A two-helix minibinder against an ArsR family regulator

A lone tyrosine stood out among the leucines and isoleucines of the site we will examine, a largely helical surface on a bacterial transcriptional regulator of the ArsR family. The binder was a chain of 67 residues folded into two helices. Every structure and every effect on binding here was computed by a predictive model, and none was measured.

The target sequence: MNIEGLKTEIQQVSLILKSLSNPKRLTALCAMCEGEKSVGELEGIVGISQSALSQHLAKMREDNLVKTRRDAQTIYYSVSHPHVLDMIEYLSELCARNANSKAASPEA

The starting binder: SNMSAEERAEAIMEGLGENMVRLIEYASYWIADRYARKKGLSEEEKEELRAEIFLILLELLAEAEED

Folding the sequences together gives this model.
């Protein structure tokens, strides 16, 4: 089976998963699922310095996971990739179910 | 050191945590399902593709943890 036609899609999905596996990026992405957020709002939610947060946001923007909107002196970030939202929703459901039924899971 | 693909996959899963492994599995089904519908793959061909995608994603994520 020739998977060459899937190489670009697999690489794009791997970039999404890499960001979701980084705790700071995951928290920022989860916050943005509720709606766009300013850098200041994200700094407070993620709990890291603004310079460190800006590096994470720049990487995710370069990977086409987030987009920006400028309103005067404020820059707002939001999720731009539909698969990111789908995967975050799935992860959120897994975390909630694991917290409630971890002891009953036979596959674990 | 010469680790088998299975040994390497197991080490990756331990380093990513349970939730990330399930997310990778979800992504592997999502990609395989879309491709199988486009190409008209049998269920056996689709599962073979899914398993291969799962391993590729595991390896790609393990390589990214270099920092």
């Amino acid at each position: 089976m020739n998977i060459e036609g899937l190489k670009t899609e697999i690489q794009q999905v791997s970039l999404i998963l890499k960001s979701l596996s980084n705790p700071k990026r995951l928290t920022a992405l989860c916050a943005m699922c509720e709606g766009e957020k300013s850098v200041g709002e994200l700094e407070g939610i993620v709990g890291i310095s603004q310079s460190a947060l800006s590096q994470h946001l720049a990487k995710m923007r370069e990977d086409n996971l987030v987009k920006t909107r400028r309103d005067a002196q404020t820059i707002y970030y939001s999720v731009s990739h539909p698969h990111v939202l789908d995967m975050i929703e799935y992860l959120s459901e897994l975390c909630a179910r694991n917290a409630n039924s971890k002891a009953a899971s036979p596959e674990a | 050191s010469n680790m088998s693909a299975e040994e390497r996959a197991e080490a990756i899963m331990e380093g990513l945590g349970e939730n990330m492994v399930r997310l990778i599995e979800y992504a592997s089904y999502w990609i395989a399902d879309r491709y199988a519908r486009k190409k008209g793959l049998s269920e056996e061909e689709k599962e073979e593709l899914r398993a291969e995608i799962f391993l590729i994603l595991l390896e790609l994520l393990a390589e990214a943890e270099e920092d």

That tyrosine, target Y90, met the binder's first helix, while the second helix lay along the target's N-terminal stretch. Each mutant was made from the best design so far, the parent sequence, and compared with it.

Consider I53->R, replacing a second-helix isoleucine that rested against target I10. Relative to the parent sequence, predicted affinity fell sharply, and the mutant was dropped. The model could no longer place the binder with confidence. Presumably a long, charged side chain was a poor partner for this hydrophobic spot.

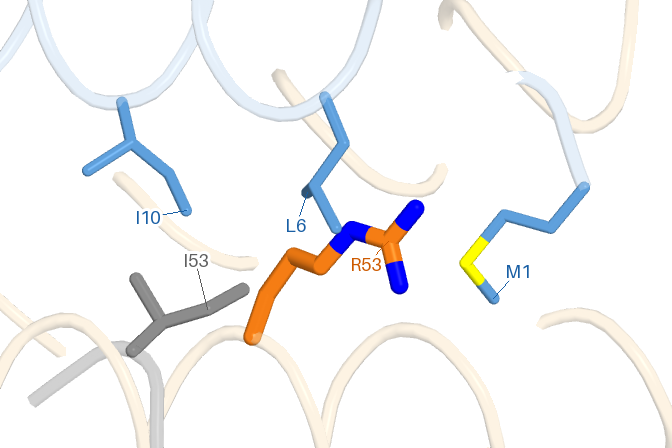
I53->R near target M1, L6 and I10, with the old side chain in gray, the new one in orange and target residues in blue. In every panel, a dashed line is a polar contact in that particular model; the text goes by what most predictions agree on, which may be fewer bonds.

Binder R22, in the first helix, made a hydrogen bond to target N98. With R22->E, the model suggested, the binder might well bind more avidly. The glutamate gave up that bond and lay against target L94, a contact that may have suited this position better. This mutant became the parent sequence.

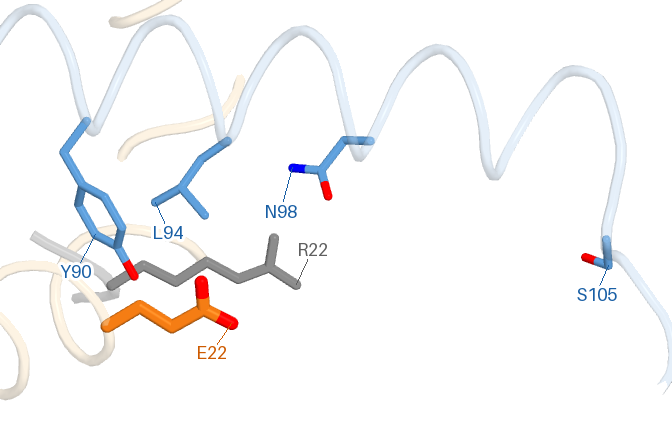
R22->E with target Y90, L94 and N98.

The next mutant combined E18->Q, W30->N and L49->V. In the first helix, E18 grazed target N98 and W30 leaned on target H83; in the second, L49 touched target M1 and L6. Set against the parent sequence, this variant was predicted to be an equivalent binder, and it was not kept. Neither Q18 nor N30 held a steady contact, V49 met target M1 and I3, and binder I31 lost target I10. The tryptophan seemed dispensable, though the replacements could have offset one another.

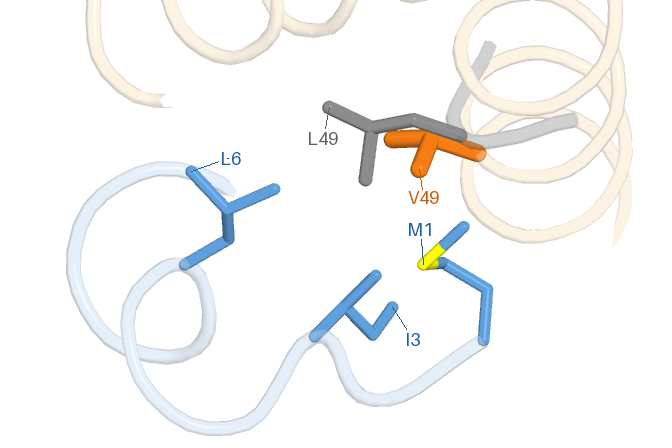
L49->V with target M1, I3 and L6.

R34->N removed a first-helix arginine that formed a salt bridge with target E9. It was computed to be neutral for binding, and R34 stayed. The short, uncharged asparagine hardly reached E9, so the bridge probably contributed little, as is common where water competes for the charges.

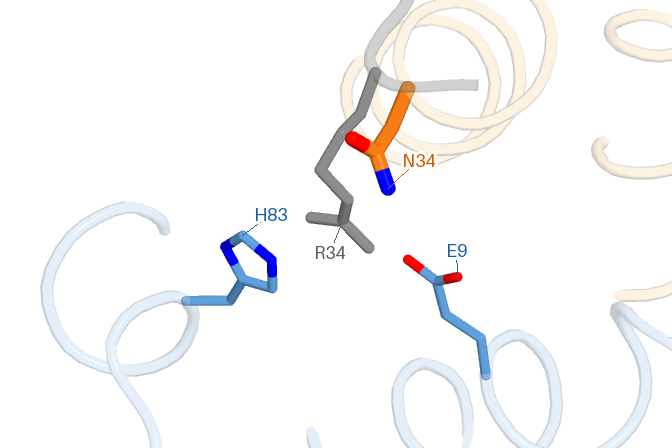
R34->N with target E9 and H83.

Now take L57->Y, where the second-helix leucine nestled among target I10, V13 and S14. Predicted affinity dropped far below that of the parent sequence, which was retained. The tyrosine still touched I10 and V13 and added a hydrogen bond to the I10 backbone. However, binder L61 lost target L17 and K18, and binder I31 lost target E9, while binder R8 gained target S92. The ring probably fitted less well than leucine and disturbed its neighbors.

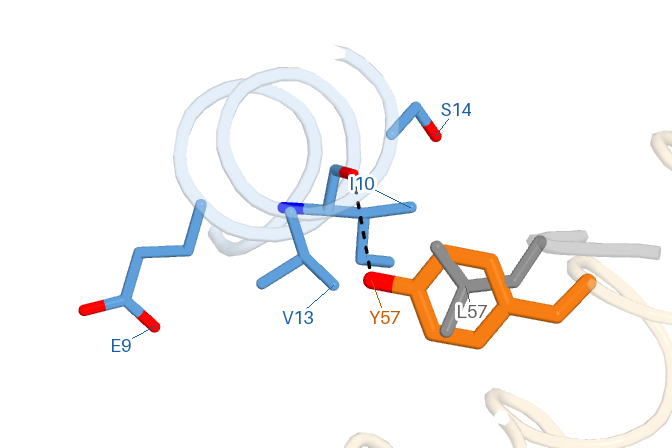
L57->Y with target E9, I10, V13 and S14.

Binder N19, in the first helix, touched target L94 and hydrogen-bonded to target N98. With N19->M, the binder was expected to bind less avidly, so the asparagine stayed. Methionine reached target L91, L94 and C95 but lost the bond to N98. The extra hydrophobic contact apparently did not repay the loss of a small polar partner.

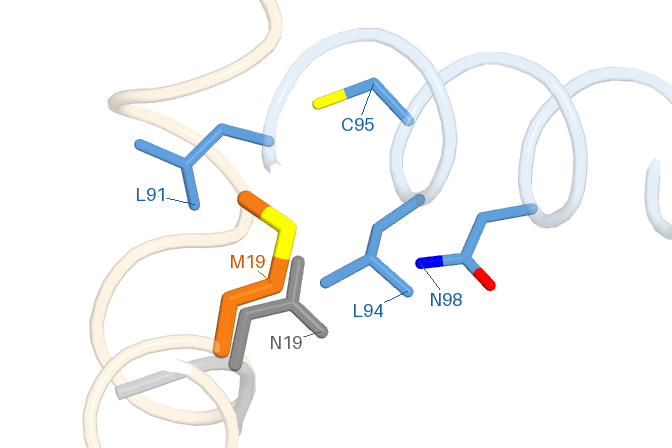
N19->M with target L91, L94, C95 and N98.

Three first-helix replacements came together in I12->M, W30->Y and I31->Y. Binder I12 sat against target L26, L91 and C95, W30 against H83, and I31 against L6, E9, I10 and V13. This variant was modelled as a weaker binder than the parent sequence and was set aside. Both tyrosines hydrogen-bonded to target H83, but Y31 lost L6 and I10, and M12 traded L26 for C30 and S92. Binder R8 also lost its contacts with target C30, E89 and S92. Disturbed packing may have outweighed the new bonds, though no single replacement could be blamed.

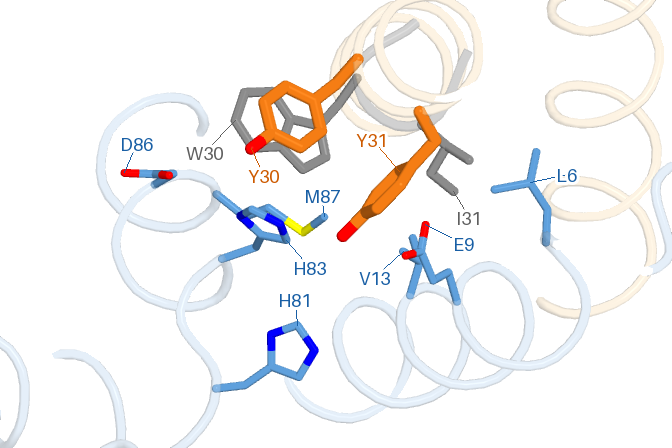
I31->Y and W30->Y with target L6, E9, V13, H83, D86 and M87.

A5->P altered an alanine at the start of the first helix that touched target C30 and A31. It was predicted to be favorable for binding and entered the parent sequence. Proline kept both contacts, while binder D67 gained a salt bridge to target R25 and binder R8 lost one to target E89. These contacts did not clearly explain the gain. Proline often suits a helix's first turn and may have steadied this one.

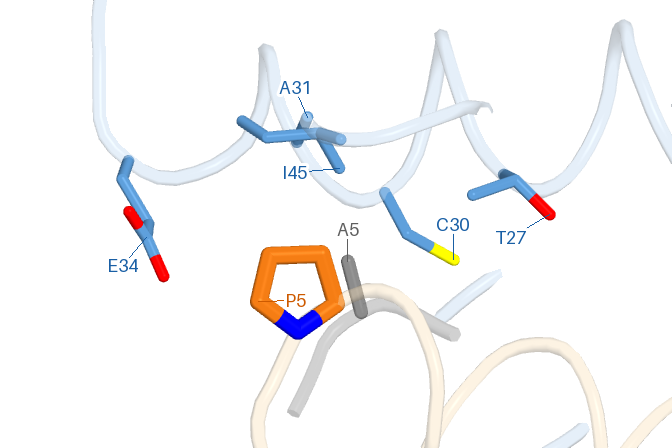
A5->P with target T27, C30, A31, E34 and I45.

Consider next R8->N, L41->R and E45->K together. R8, in the first helix, lay against target C30; L41, in the connecting loop, touched target M1; and E45, in the second helix, brushed that same methionine. Computed affinity was greatly lowered, and the parent sequence stood. N8 hydrogen-bonded to target S92 instead of touching C30, R41 found no lasting partner, and K45 remained marginal. Binder W30 gained target V13, but the bridge from binder D67 to target R25 vanished. Lost packing at C30 and M1 may have mattered, but the effects could not be separated.

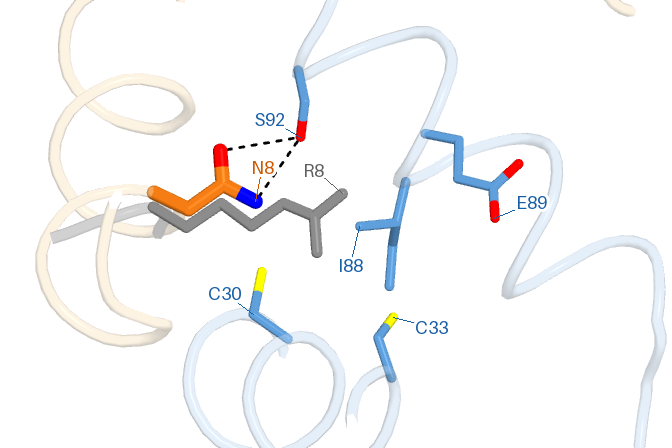
R8->N with target C30, C33, I88, E89 and S92.

Binder A9, in the first helix, was tucked against target L26 and T27. With A9->V, the prediction was for much less avid binding, and the alanine was kept. Valine touched only T27. Binder P5 lost target C30 and A31, and binder E6 lost target I45, although binder L23 gained target Y90. The branched side chain probably pried this end of the helix away.

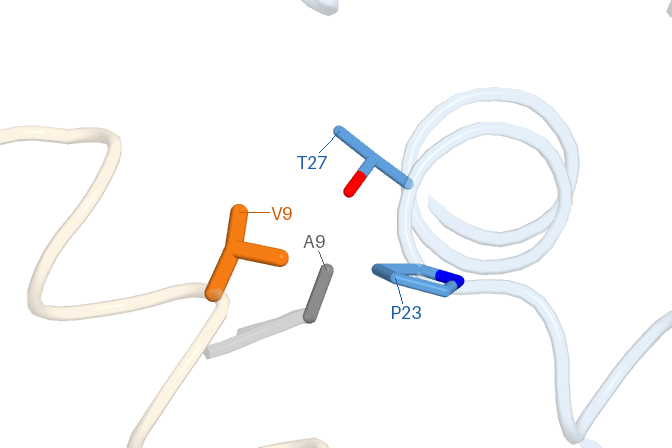
A9->V with target P23 and T27, the old binder laid onto the new pose.

Another mutant joined N19->F, E52->R and L61->W. Binder N19 had its contacts with target L94 and N98, while in the second helix E52 skimmed target M1 and I3, and L61 met target L17 and K18. Against the parent sequence, it was a weaker binder in the model and was discarded. F19 touched target L94 and C95 without bonding to N98, R52 hydrogen-bonded to the M1 backbone, and W61 exchanged K18 for S21. Binder D67 lost its bridge to target R25. The missing N98 bond echoed the methionine result, though any of the three could have contributed.

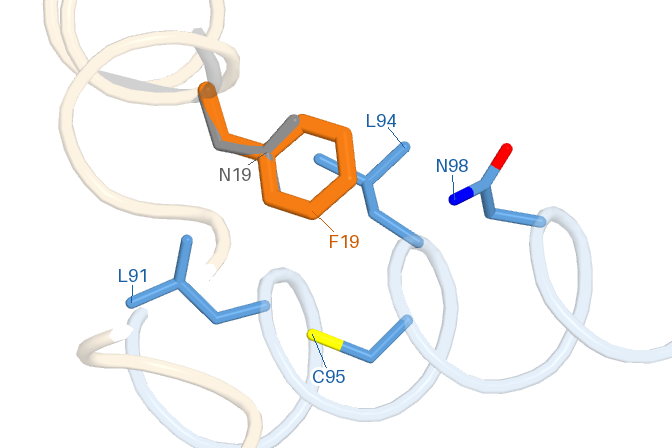
N19->F with target L91, L94, C95 and N98.

N19->M was then tried in the parent sequence carrying P5, where the asparagine still touched target L94 and bonded to N98. It was again predicted to be unfavorable and was not adopted. Methionine met target L91, L94 and C95 as before, strengthening the inference that the polar contact was worth more.

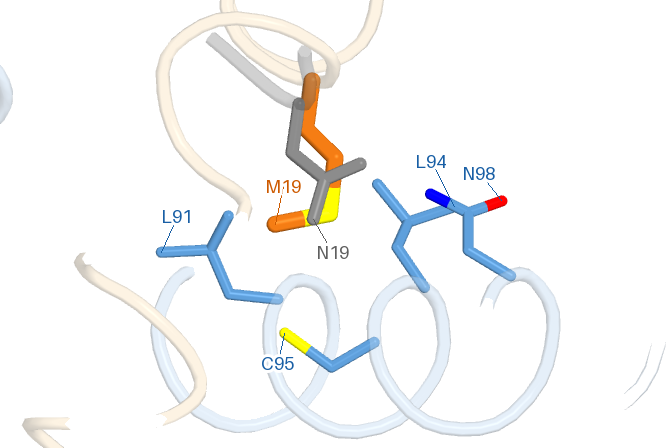
N19->M in the P5 background, with target L91, L94, C95 and N98.

Now consider L16->K, W30->R and L60->E. In the first helix, L16 touched target S21 and L91, and W30 touched target H83; in the second, L60 touched target S14. Predicted affinity rose greatly, and all three entered the parent sequence. K16 lay against S21 and hydrogen-bonded to its backbone, R30 formed a salt bridge with target D86, and E60 stayed against S14. Binder A11 gained target C95 and binder M20 gained target L17 and S21, while binder M13 lost S21, and binder I31 and L57 lost target I10. The new polar links plausibly helped, but the credit belonged to the set.

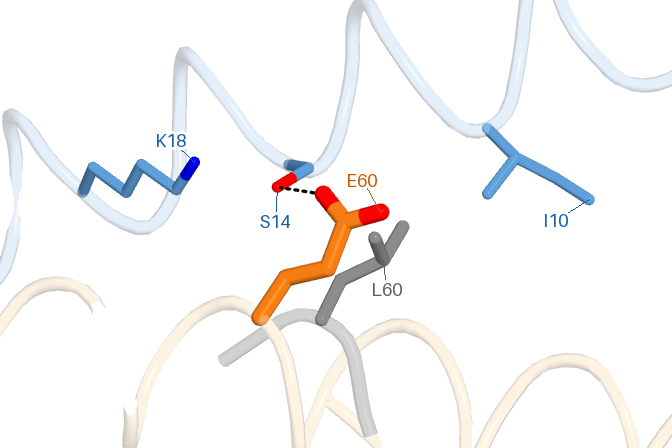
L60->E with target I10, S14 and K18.

Binder E22 rested on target L94. With E22->Y, the binder was expected to bind much as before, and the glutamate remained. Tyrosine also rested on L94, while binder R8 lost its hydrogen bond to target S92. Reaching L94 therefore seemed to matter more here than carrying a negative charge.

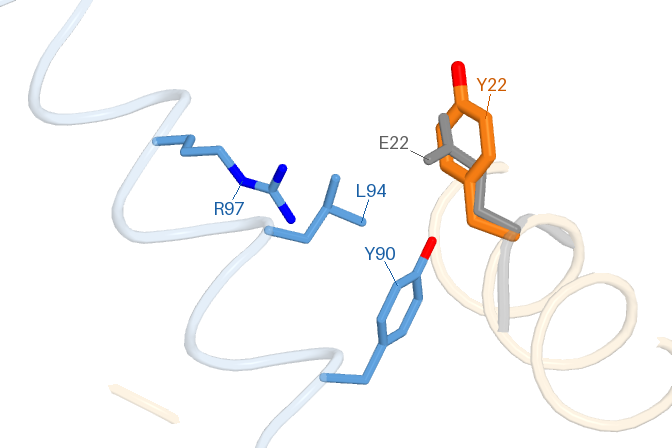
E22->Y with target Y90, L94 and R97.

Y35->F removed the hydroxyl from a first-helix ring that contacted target L6. The variant was computed to be equivalent to the parent sequence and was not carried forward. Phenylalanine kept L6 and added target M1, while binder I31 lost L6, E45 lost M1, and R8 lost its bond to target S92. The ring, rather than the hydroxyl, apparently did the work.

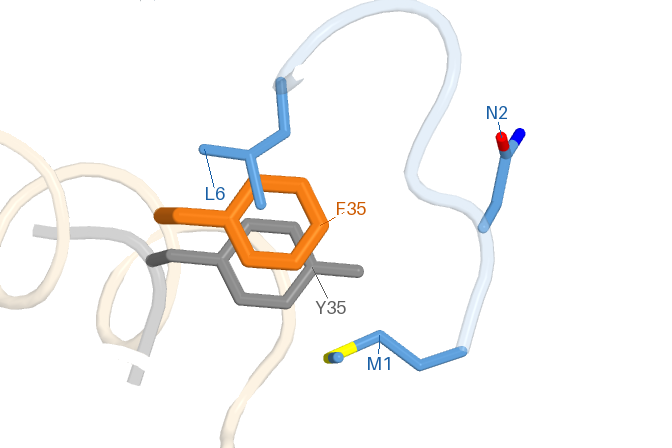
Y35->F with target M1, N2 and L6.

K16->E reversed the charge of the binder lysine that touched target S21 and bonded to its backbone. It was predicted to be strongly unfavorable, so the lysine stayed. Glutamate made no steady contact, and binder E6, A11 and M20 lost target I45, C95 and S21, respectively. Lysine can donate a hydrogen bond to a backbone carbonyl and glutamate normally cannot, which probably contributed. This showed the position's sensitivity without isolating lysine's share of the earlier gain.

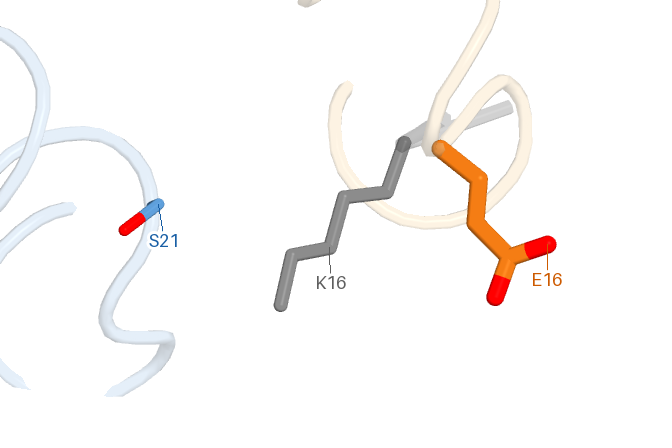
K16->E with target S21.

Take D33->E, lengthening a first-helix aspartate that had no lasting contact with the target. Predicted affinity was neither raised nor lowered, and the parent sequence stood. Glutamate likewise stayed clear of the target, as might be expected of so conservative a replacement, though binder L61 lost target L17.

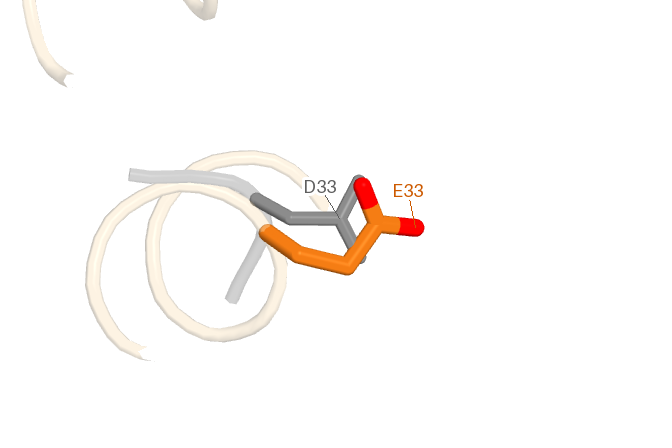
D33->E, with no target residue near enough to be drawn.

Binder L57 now lay against target V13, S14 and L17. With L57->Q, the model indicated less avid binding, and the leucine was retained. Glutamine kept only L17, which binder L61 lost, and binder R8 lost its bond to target S92. Taken with the tyrosine result, this suggested a space suited to both the shape and the hydrophobicity of leucine.

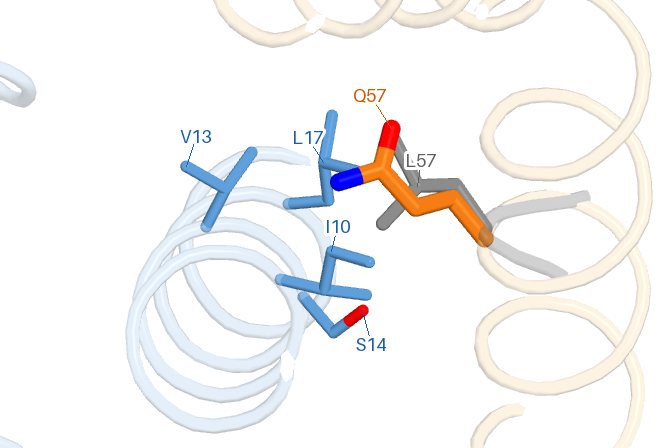
L57->Q with target I10, V13, S14 and L17.

L49->V, this time alone, shortened the second-helix leucine that touched target M1 and L6. Set against the parent sequence, it was predicted to be an equivalent binder and was not kept. Valine retained only M1, so this position's contact with L6 probably counted for little.

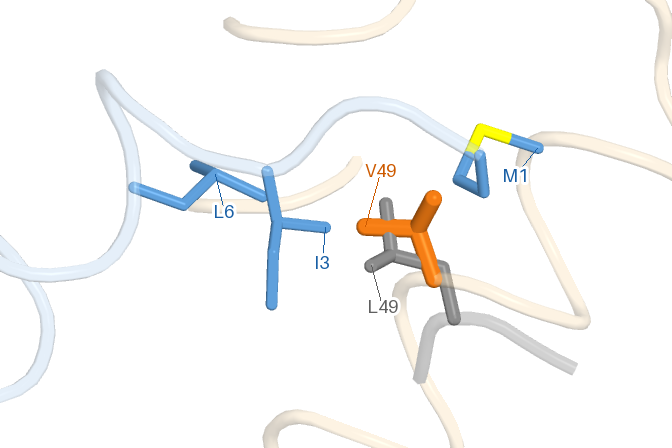
L49->V alone, with target M1, I3 and L6.

The best design overall carried A5->P, L16->K, R22->E, W30->R and L60->E. Its interface was modelled with confidence, and its predicted binding was far better than that of the starting binder.

Its sequence: SNMSPEERAEAIMEGKGENMVELIEYASYRIADRYARKKGLSEEEKEELRAEIFLILLEELAEAEED

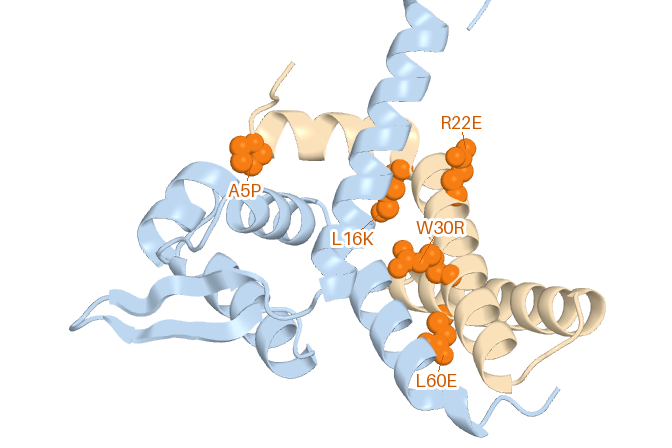
The final complex, with the target in pale blue, the binder in pale orange and the side chains that differ from the start as orange spheres.

What did this target want from a binder? The predictions favored a closely fitted hydrophobic core: isoleucine at binder position 53 against target I10, leucine at 57 against target V13, S14 and L17, and a small alanine at 9 against target L26 and T27. Binder I12, L23, I31 and L61 extended that surface, though none was tested alone. Around the core, they favored lysine at 16 for the backbone of target S21, asparagine at 19, and proline at 5. Glutamate or tyrosine served at 22, against target L94. Arginine at 30, pairing with target D86, and glutamate at 60 were favored only as part of a set. Binder positions 33, 34, 35 and 49 tolerated the replacements tried.

The predictions argued against a charge at binder position 53, an aromatic or polar side chain at 57, added bulk at 9, an acid at 16, and a large hydrophobic residue at 19. A new hydrogen bond was no guarantee of better predicted binding when it came at the expense of the surrounding packing.